# Antibody mutations at the surface of a response regulator

The starting design is an antibody Fv that sits across two helical patches and a loop of a DNA-binding NtrC family response regulator from Microcella. All structures and binding effects here are computed rather than measured.

Target sequence: MTAPEGSLATVLIADDDALVRGVLRMALSRAGYDVVEAADAPTAIAAAAEHSPRVVVLDINMPGGTLPETLRALRAQHPAIAVLVLSGESNAPRNLEGPLADFARKPIELDDLLDRVQRLVDPVTDPQ

Starting design: VH: QVQLVQSGAEVKKPGASVKVSCKASGYTFTDYYMHWVRQAPGQGLEWVGWIKPEDGETFYAQKFRGRVTMTRDTSISTAYMELSRLRSDDTAVYYCARPGFLLFTEYKDYWGRGTLVTVSS VL: QAVLTQPPSVSGAPGQRVTISCTGSSSNDDDIVLVHWYQQLPGTAPKLLIYGNNKRPSGVPDRFSGSKSGTSASLAITGLQAEDEADYYCQSYDLELRARVFGGGTQLTVL

The two are predicted to dock like this:
Amino acid sequence: MTAPEGSLATVLIADDDALVRGVLRMALSRAGYDVVEAADAPTAIAAAAEHSPRVVVLDINMPGGTLPETLRALRAQHPAIAVLVLSGESNAPRNLEGPLADFARKPIELDDLLDRVQRLVDPVTDPQ
Amino acid sequence: QVQLVQSGAEVKKPGASVKVSCKASGYTFTDYYMHWVRQAPGQGLEWVGWIKPEDGETFYAQKFRGRVTMTRDTSISTAYMELSRLRSDDTAVYYCARPGFLLFTEYKDYWGRGTLVTVSS
Amino acid sequence: QAVLTQPPSVSGAPGQRVTISCTGSSSNDDDIVLVHWYQQLPGTAPKLLIYGNNKRPSGVPDRFSGSKSGTSASLAITGLQAEDEADYYCQSYDLELRARVFGGGTQLTVL
């Protein structure tokens, strides 16, 4: 699926929970993003290769791969891809450094998650 | 048991500022968002914004941006909401709350008892 | 900003069923994404009653239920009791403004 003219960016949602993906897809689409979904790590890597998303929202506990493996694969194809990692852990995992990565502890507010995605898409100063 | 204890009622004149406090006990203050919600007399609920006590990050409803400041002091588990340039239509009960869910994850719902702020000449 | 429309009041007799609607409108006419319901008893703070469209928090009786279809959500109360007399608010999101939005509230009277 190609992004419509005027789309803000393509966002990949990589989470094995279909309800979470559905809510995020509807929210991001209404915010003007083109959305691609994946339910496991191999599918997320393939979708990123096919659709070149600007941001991946990545559940740390997704089947089919570890976070370090998935991150490496995504960035081998797209070194500038931004990643928002969602985790039940209080500490950020290793490998989440720099301006192209963000970490949020689950559970997260929907509006907090959407704000983090926007900041990764457009890191230019836009005060809230 | 979990409690959110708010500061007492305030009477202010138009143009002044007010700072409402909310002291949390019975849970790990830094693990949860703190929301502020107001209710004008005889009216419905209005969301003001939230603060993350862990790092002090805030997010405000557009209507309040530029007039509201939310802060916290983690050493005493207390959140604050300051509203400046008060108008008569800012008269309301101001609640702090830890909502009982976050993106389909259930938590126990806790609200303060509210702080009445009256703005009158 | 999105607006959530609720009837201003509903009434029912003890033991009966009542429903309270919550209808969203936005510039896009899209479906309501997530709806939560709050109960506010007279003189008290609001209390979460239903979350995630249809889930009950622990401690909320099963005579309270929520549903969602398209641009509308509904709170149903069966076996109506005198203590159910309260104000009820739906809450959802304006996704473009990243804001939480409450409905105007519904005053339930138990006759």
């Amino acid at each position: 699926m190609t992004a419509p003219e005027g789309s803000l960016a393509t966002v990949l949602i990589a989470d094995d929970d279909a309800l979470v993906r559905g809510v995020l897809r509807m929210a991001l689409s209404r915010a003007g993003y083109d959305v691609v979904e994946a339910a496991d790590a191999p599918t997320a890597i393939a979708a990123a290769a096919e659709h070149s998303p600007r941001v991946v929202v990545l559940d740390i506990n997704m089947p089919g791969g570890t976070l370090p493996e998935t991150l490496r694969a995504l960035r081998a194809q797209h070194p500038a891809i931004a990643v928002l990692v969602l985790s039940g852990e209080s500490n950020a995992p290793r490998n989440l450094e720099g301006p192209l990565a963000d970490f949020a502890r689950k559970p997260i507010e929907l509006d907090d998650l959407l704000d983090r995605v926007q900041r990764l898409v457009d890191p230019v100063t836009d005060p809230q | 048991q979990v409690q959110l204890v708010q500061s007492g009622a305030e009477v202010k004149k138009p143009g002044a500022s007010v700072k409402v406090s909310c002291k949390a006990s019975g849970y790990t203050f830094t693990d949860y968002y703190m929301h502020w919600v107001r209710q004008a007399p005889g009216q419905g609920l209005e969301w003001v914004g939230w603060i993350k006590p862990e790092d002090g990050e805030t997010f405000y409803a557009q209507k309040f941006r530029g007039r509201v400041t939310m802060t916290r002091d983690t050493s005493i588990s207390t959140a604050y909401m300051e509203l400046s340039r008060l108008r008569s239509d800012d008269t309301a009960v101001y609640y702090c709350a830890r909502p009982g869910f976050l993106l389909f994850t259930e938590y126990k719902d806790y609200w303060g008892r509210g702080t009445l702020v009256t703005v009158s000449s | 900003q999105a607006v959530l429309t609720q009837p201003p009041s509903v009434s029912g007799a003890p033991g009966q069923r009542v429903t309270i609607s919550c209808t969203g409108s936005s510039s896009n006419d899209d479906d309501i994404v997530l709806v939560h319901w709050y109960q506010q008893l007279p003189g008290t703070a609001p209390k979460l009653l239903i979350y995630g469209n249809n889930k009950r928090p622990s401690g909320v009786p099963d005579r309270f239920s929520g549903s969602k279809s398209g641009t509308s959500a509904s709170l149903a109360i069966t076996g109506l009791q005198a203590e159910d007399e309260a104000d009820y608010y739906c809450q959802s999101y304006d996704l473009e403004l990243r804001a939480r939005v409450f409905g105007g509230g519904t005053q339930l009277t138990v006759l």

Numbering is sequential along each chain. CDR-H3 and the light-chain loops cover hydrophobic target residues, including Val20, Val23, Met26 and Leu110. CDR-H1, CDR-H2 and CDR-L3 meet the target's acidic Glu109, Asp112 and Asp115. Each mutant is made from and compared with the running best, initially this design.

## Around the acidic helix

What happens on changing heavy-chain Lys52 to Asp? This CDR-H2 lysine forms a salt bridge with target Asp112 and lies near target Arg116. The mutation is predicted to be damaging and is dropped. The model cannot place the mutant reliably, plausibly because Asp112 repels the new carboxylate.

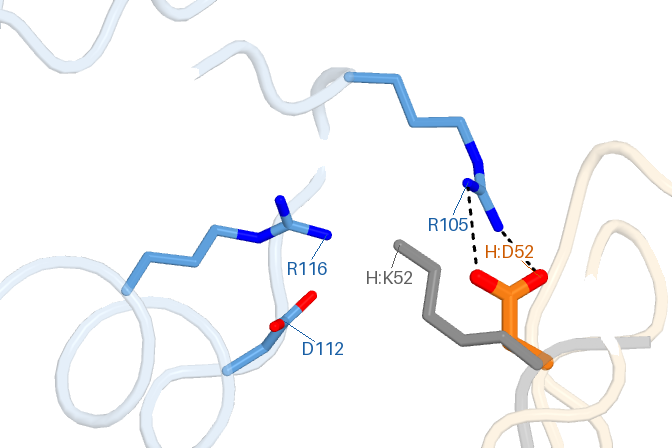
Heavy-chain Lys52 to Asp is shown with the old side chain gray, the new one orange, and target Arg105, Asp112 and Arg116 blue. Dashes in these pictures mark polar contacts in a single prediction; some don't hold up in repeat predictions, and the text doesn't count them.

How does heavy-chain Phe59 to Leu fare with light-chain Arg98 to Lys? Phe59, in CDR-H2, grazes target Asp111 and Asp115. Arg98, in CDR-L3, rests on target Leu114, pairs with Asp115 and hydrogen-bonds to Gln118. The pair is expected to hurt and is set aside. No dependable binding geometry emerges, and this mutant alone cannot separate the two effects.

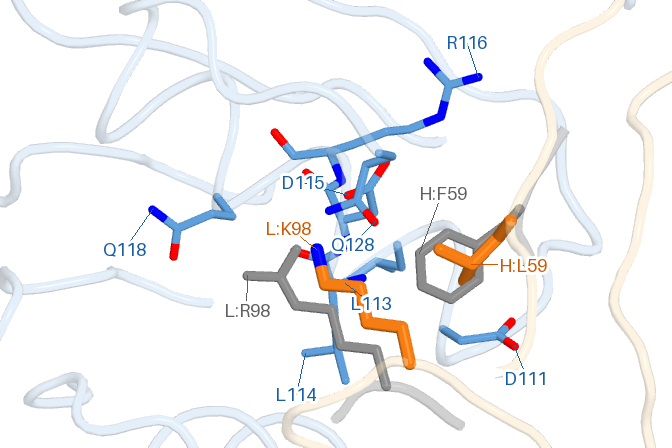
Heavy-chain Phe59 to Leu and light-chain Arg98 to Lys are overlaid on the earlier pose, near target Asp111, Leu114, Asp115 and Gln118.

What if light-chain Arg98 to Lys comes instead with light-chain Asp30 to Ser? Asp30, in CDR-L1, lies against target Arg30 in a salt bridge. By the model, this mutant is less likely to bind, so the running best stands. Its placement is uncertain, though serine's lack of charge may contribute to the loss.

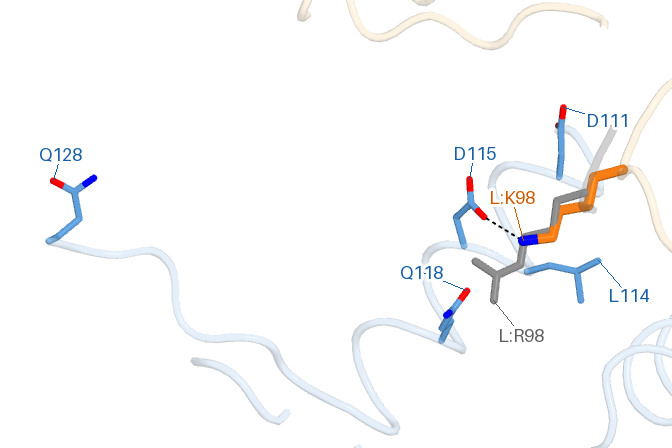
Light-chain Arg98 to Lys appears with target Asp111, Leu114, Asp115 and Gln118.

What follows from heavy-chain Asp31 to Tyr plus Tyr33 to His, both in CDR-H1? Asp31 pairs with target Arg105. Tyr33 nestles against target Glu109 and Asp112, hydrogen-bonding to the Glu109 backbone and to Asp112. The calculation disfavors the pair, which is not kept. There is no trustworthy pose to inspect, but histidine may be too short to reach tyrosine's partners, and position 31 loses its charge.

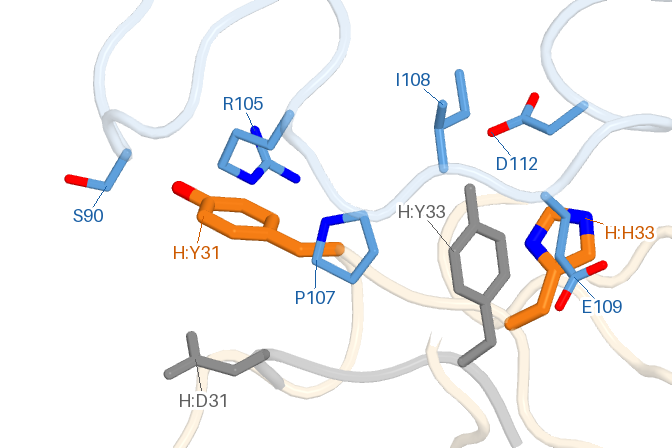
Heavy-chain Asp31 to Tyr and Tyr33 to His are drawn with target Arg105, Glu109 and Asp112.

What does light-chain Arg98 to Lys do by itself? It keeps a positive charge at the position that meets target Leu114, Asp115 and Gln118. It is predicted to weaken binding and is discarded. The complex is again poorly defined. Charge alone seems insufficient: arginine's reach and broad hydrogen-bonding group probably matter, and their loss could explain both earlier pairs containing this mutation.

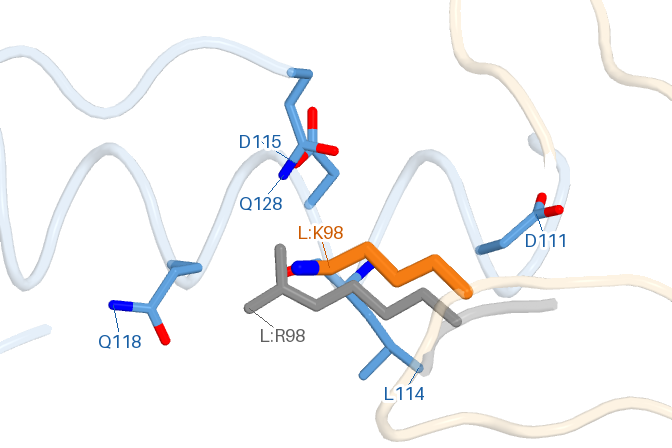
Light-chain Arg98 to Lys is overlaid on the earlier pose beside target Leu114, Asp115 and Gln118.

How does the interface respond to heavy-chain Glu57 to Lys? This CDR-H2 glutamate forms salt bridges with target Arg116 and Arg119 while lying near target Asp112 and Asp115. The mutation is predicted to strengthen binding greatly, and the mutant becomes the running best. Lys57 bridges to both aspartates, while heavy-chain Leu103 loses contact with target Ile108. Turning repulsion into attraction apparently outweighs giving up the arginine pairings.

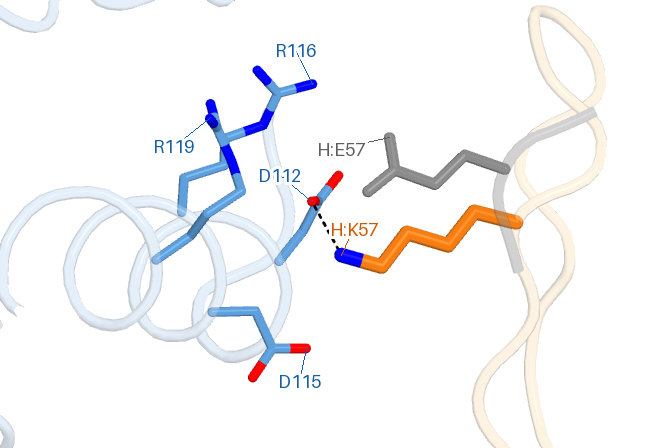
Heavy-chain Glu57 to Lys is shown among target Asp112, Asp115, Arg116 and Arg119.

## The polar rim

Does light-chain Asp31 to Leu make a difference? This CDR-L1 aspartate only brushes target Arg30. The mutation is predicted to be tolerated, with no clear gain, and is not carried forward. Leu31 finds no lasting partner, which probably explains the indifference, although some contacts shift elsewhere.

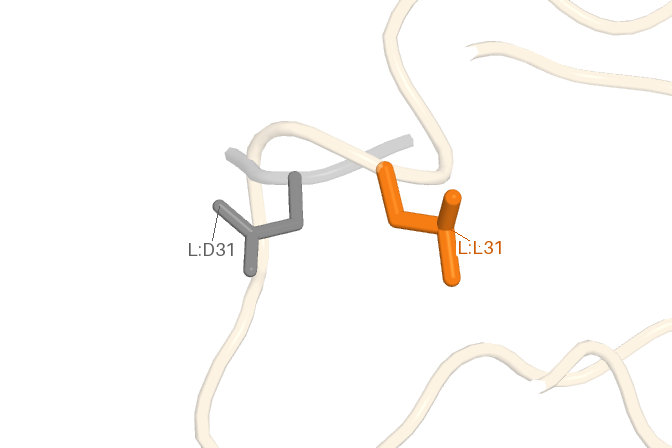
Light-chain Asp31 to Leu is shown with the old binder laid onto the new pose and no target residue close enough to draw.

What about heavy-chain Asp31 to Glu with heavy-chain Lys52 to Asn? The old residues form salt bridges with target Arg105 and Asp112, respectively. Predicted binding stays about level, and the running best is unchanged. Glu31 hydrogen-bonds to target Ser90, Asn52 skims target Asp112 and Arg116, and light-chain Val33 leaves target Met26. The salt bridge at position 52 thus seems dispensable here, suggesting that aspartate's negative charge is the earlier problem.

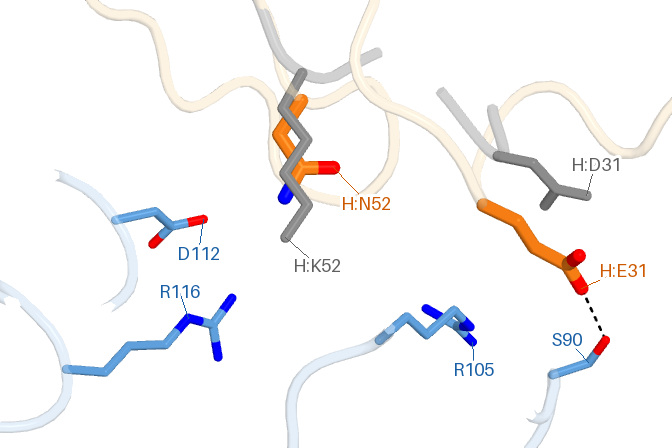
Heavy-chain Asp31 to Glu and Lys52 to Asn appear with target Ser90, Arg105, Asp112 and Arg116.

## The target loop and hydrophobic patch

What comes of heavy-chain Phe104 to Gly with light-chain Ile32 to Leu? In the running best, Phe104 of CDR-H3 leans on target Lys106, while Ile32 of CDR-L1 has no consistent target contact. The pair is favored by the calculation, and both mutations are kept. Gly104 scarcely reaches Lys106, and Leu32 remains unengaged. Elsewhere, heavy-chain Lys57 and light-chain Arg98 gain salt bridges to target Asp111 as heavy-chain Trp50 leaves it, and heavy-chain His35 settles against target Glu109. Removing the ring may let the antibody seat better, but neither mutation is tested alone.

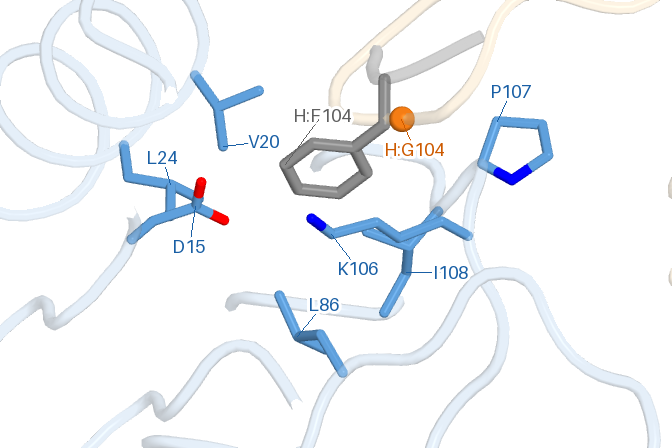
Heavy-chain Phe104 to Gly is drawn near target Val20, Leu24, Lys106, Pro107 and Ile108.

How does heavy-chain Tyr33 to Glu combine with light-chain Arg98 to Lys? Tyr33 touches target Ile108 and hydrogen-bonds to Asp112 and the Glu109 backbone. Arg98 touches target Leu114 and bridges Asp111 and Asp115. The combination is expected to hurt severely and is dropped. No convincing pose results. Glutamate among the target's acids probably adds repulsion to the cost of replacing arginine.

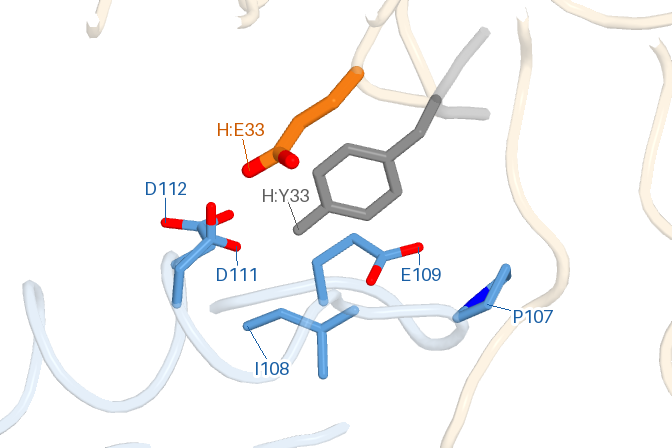
Heavy-chain Tyr33 to Glu is shown beside target Ile108, Glu109, Asp111 and Asp112.

What is the effect of light-chain Leu34 to Asp plus Leu95 to Lys? Leu34, in CDR-L1, covers target Leu19 and Val23, while Leu95, in CDR-L3, meets target Met26, Ala27 and Arg30. This mutant is far less likely to bind, by the model, and is rejected. Its geometry is unresolved. Burying charges against a hydrophobic surface is a likely cost, and Arg30 may repel the lysine, though either mutation could dominate.

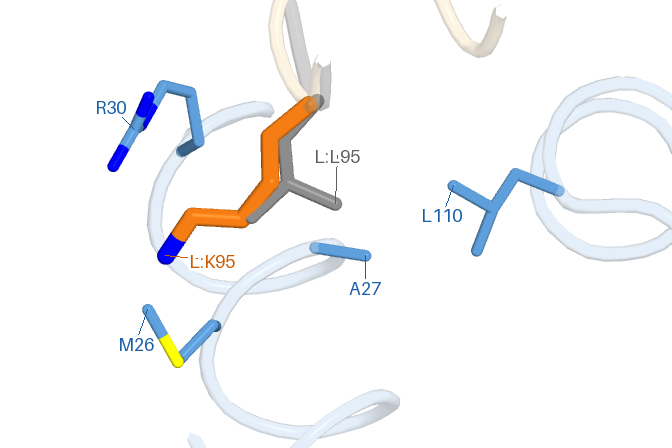
Light-chain Leu95 to Lys is overlaid on the earlier pose with target Met26, Ala27, Arg30 and Leu110.

Where do heavy-chain Pro99 to Phe and Tyr107 to Asp lead? Neither CDR-H3 residue holds a stable target contact in the running best. Together the mutations are predicted to be advantageous, and both carry forward. Phe99 just grazes target Pro107, Asp107 has no regular partner, and heavy-chain Phe101 gains contact with target Leu19. The direct contacts explain little, so a change in loop shape may be responsible.

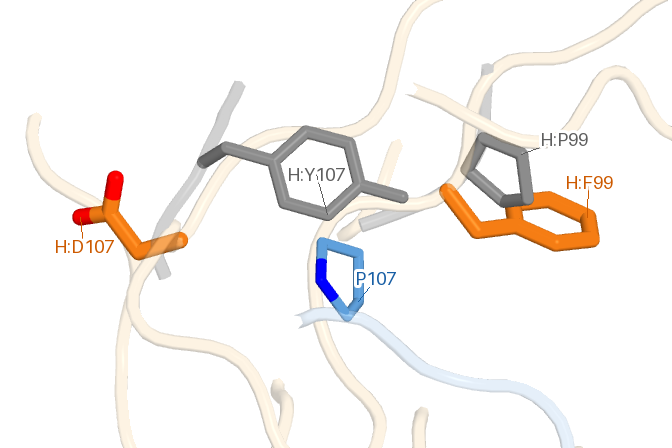
Heavy-chain Pro99 to Phe and Tyr107 to Asp appear with target Pro107.

## The flanking arginines

What happens with Asp31 to Asn in both antibody chains? Heavy-chain Asp31 pairs with target Arg105, and light-chain Asp31 now lightly touches target Met26. The calculation is essentially indifferent, so neither mutation is kept. Heavy-chain Asn31 still lies against Arg105, with a hydrogen bond that may stand in for the salt bridge. Light-chain Asn31 makes no persistent contact.

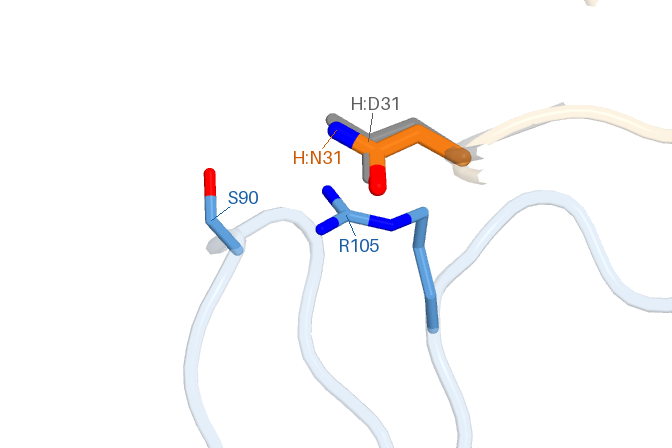
Heavy-chain Asp31 to Asn is drawn with target Ser90 and Arg105.

How do light-chain Asp31 to Thr and Glu96 to Gln fare? Asp31 brushes target Met26, and Glu96, in CDR-L3, rests on target Arg30. The pair is predicted to be about neutral, leaving the running best in place. Thr31 has no settled partner, while Gln96 hydrogen-bonds to Arg30, suggesting that neither position needs a charge.

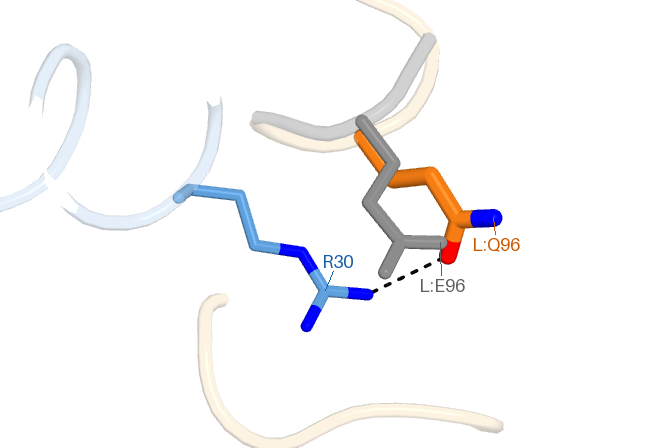
Light-chain Glu96 to Gln is shown next to target Arg30.

## The whole interface

The best design overall carries heavy-chain Glu57 to Lys, Pro99 to Phe, Phe104 to Gly and Tyr107 to Asp, plus light-chain Ile32 to Leu. It is predicted to bind far better than the start, with a confidently modelled interface.

Final design: VH: QVQLVQSGAEVKKPGASVKVSCKASGYTFTDYYMHWVRQAPGQGLEWVGWIKPEDGKTFYAQKFRGRVTMTRDTSISTAYMELSRLRSDDTAVYYCARFGFLLGTEDKDYWGRGTLVTVSS VL: QAVLTQPPSVSGAPGQRVTISCTGSSSNDDDLVLVHWYQQLPGTAPKLLIYGNNKRPSGVPDRFSGSKSGTSASLAITGLQAEDEADYYCQSYDLELRARVFGGGTQLTVL

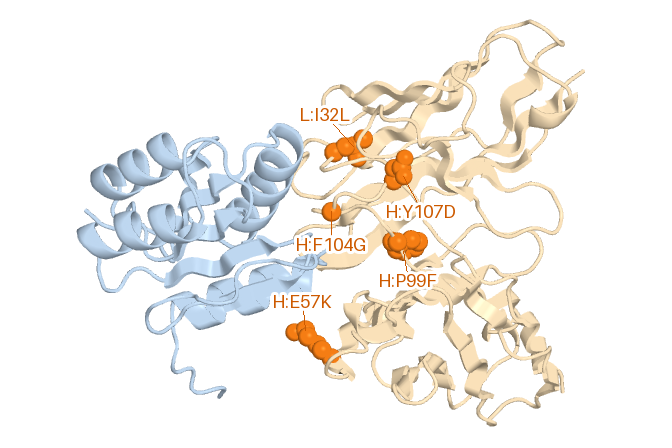
The final complex shows the target pale blue, the binder pale orange, and side chains that differ from the start as orange spheres.

The predictions favor positive side chains facing the target's Asp111, Asp112 and Asp115, particularly lysine at heavy-chain 57 and arginine at light-chain 98. In the favored model, heavy-chain Tyr33, His35 and Trp50 and light-chain Arg100 surround target Glu109, while heavy-chain Leu102 makes a backbone hydrogen bond with target Ile108. Nonpolar side chains cover the hydrophobic patch: heavy-chain Phe101 and Leu103, and light-chain Val33, Leu34 and Leu95. Glycine at heavy-chain 104 and the other retained mutations apart from Lys57 are supported only as pairs.

The calculations allow latitude at light-chain 31. They argue against acids at heavy-chain 52 or 57 and lysine at light-chain 98. On the evidence of paired mutations only, they also discourage replacing heavy-chain Tyr33 or putting charges at light-chain 34 and 95.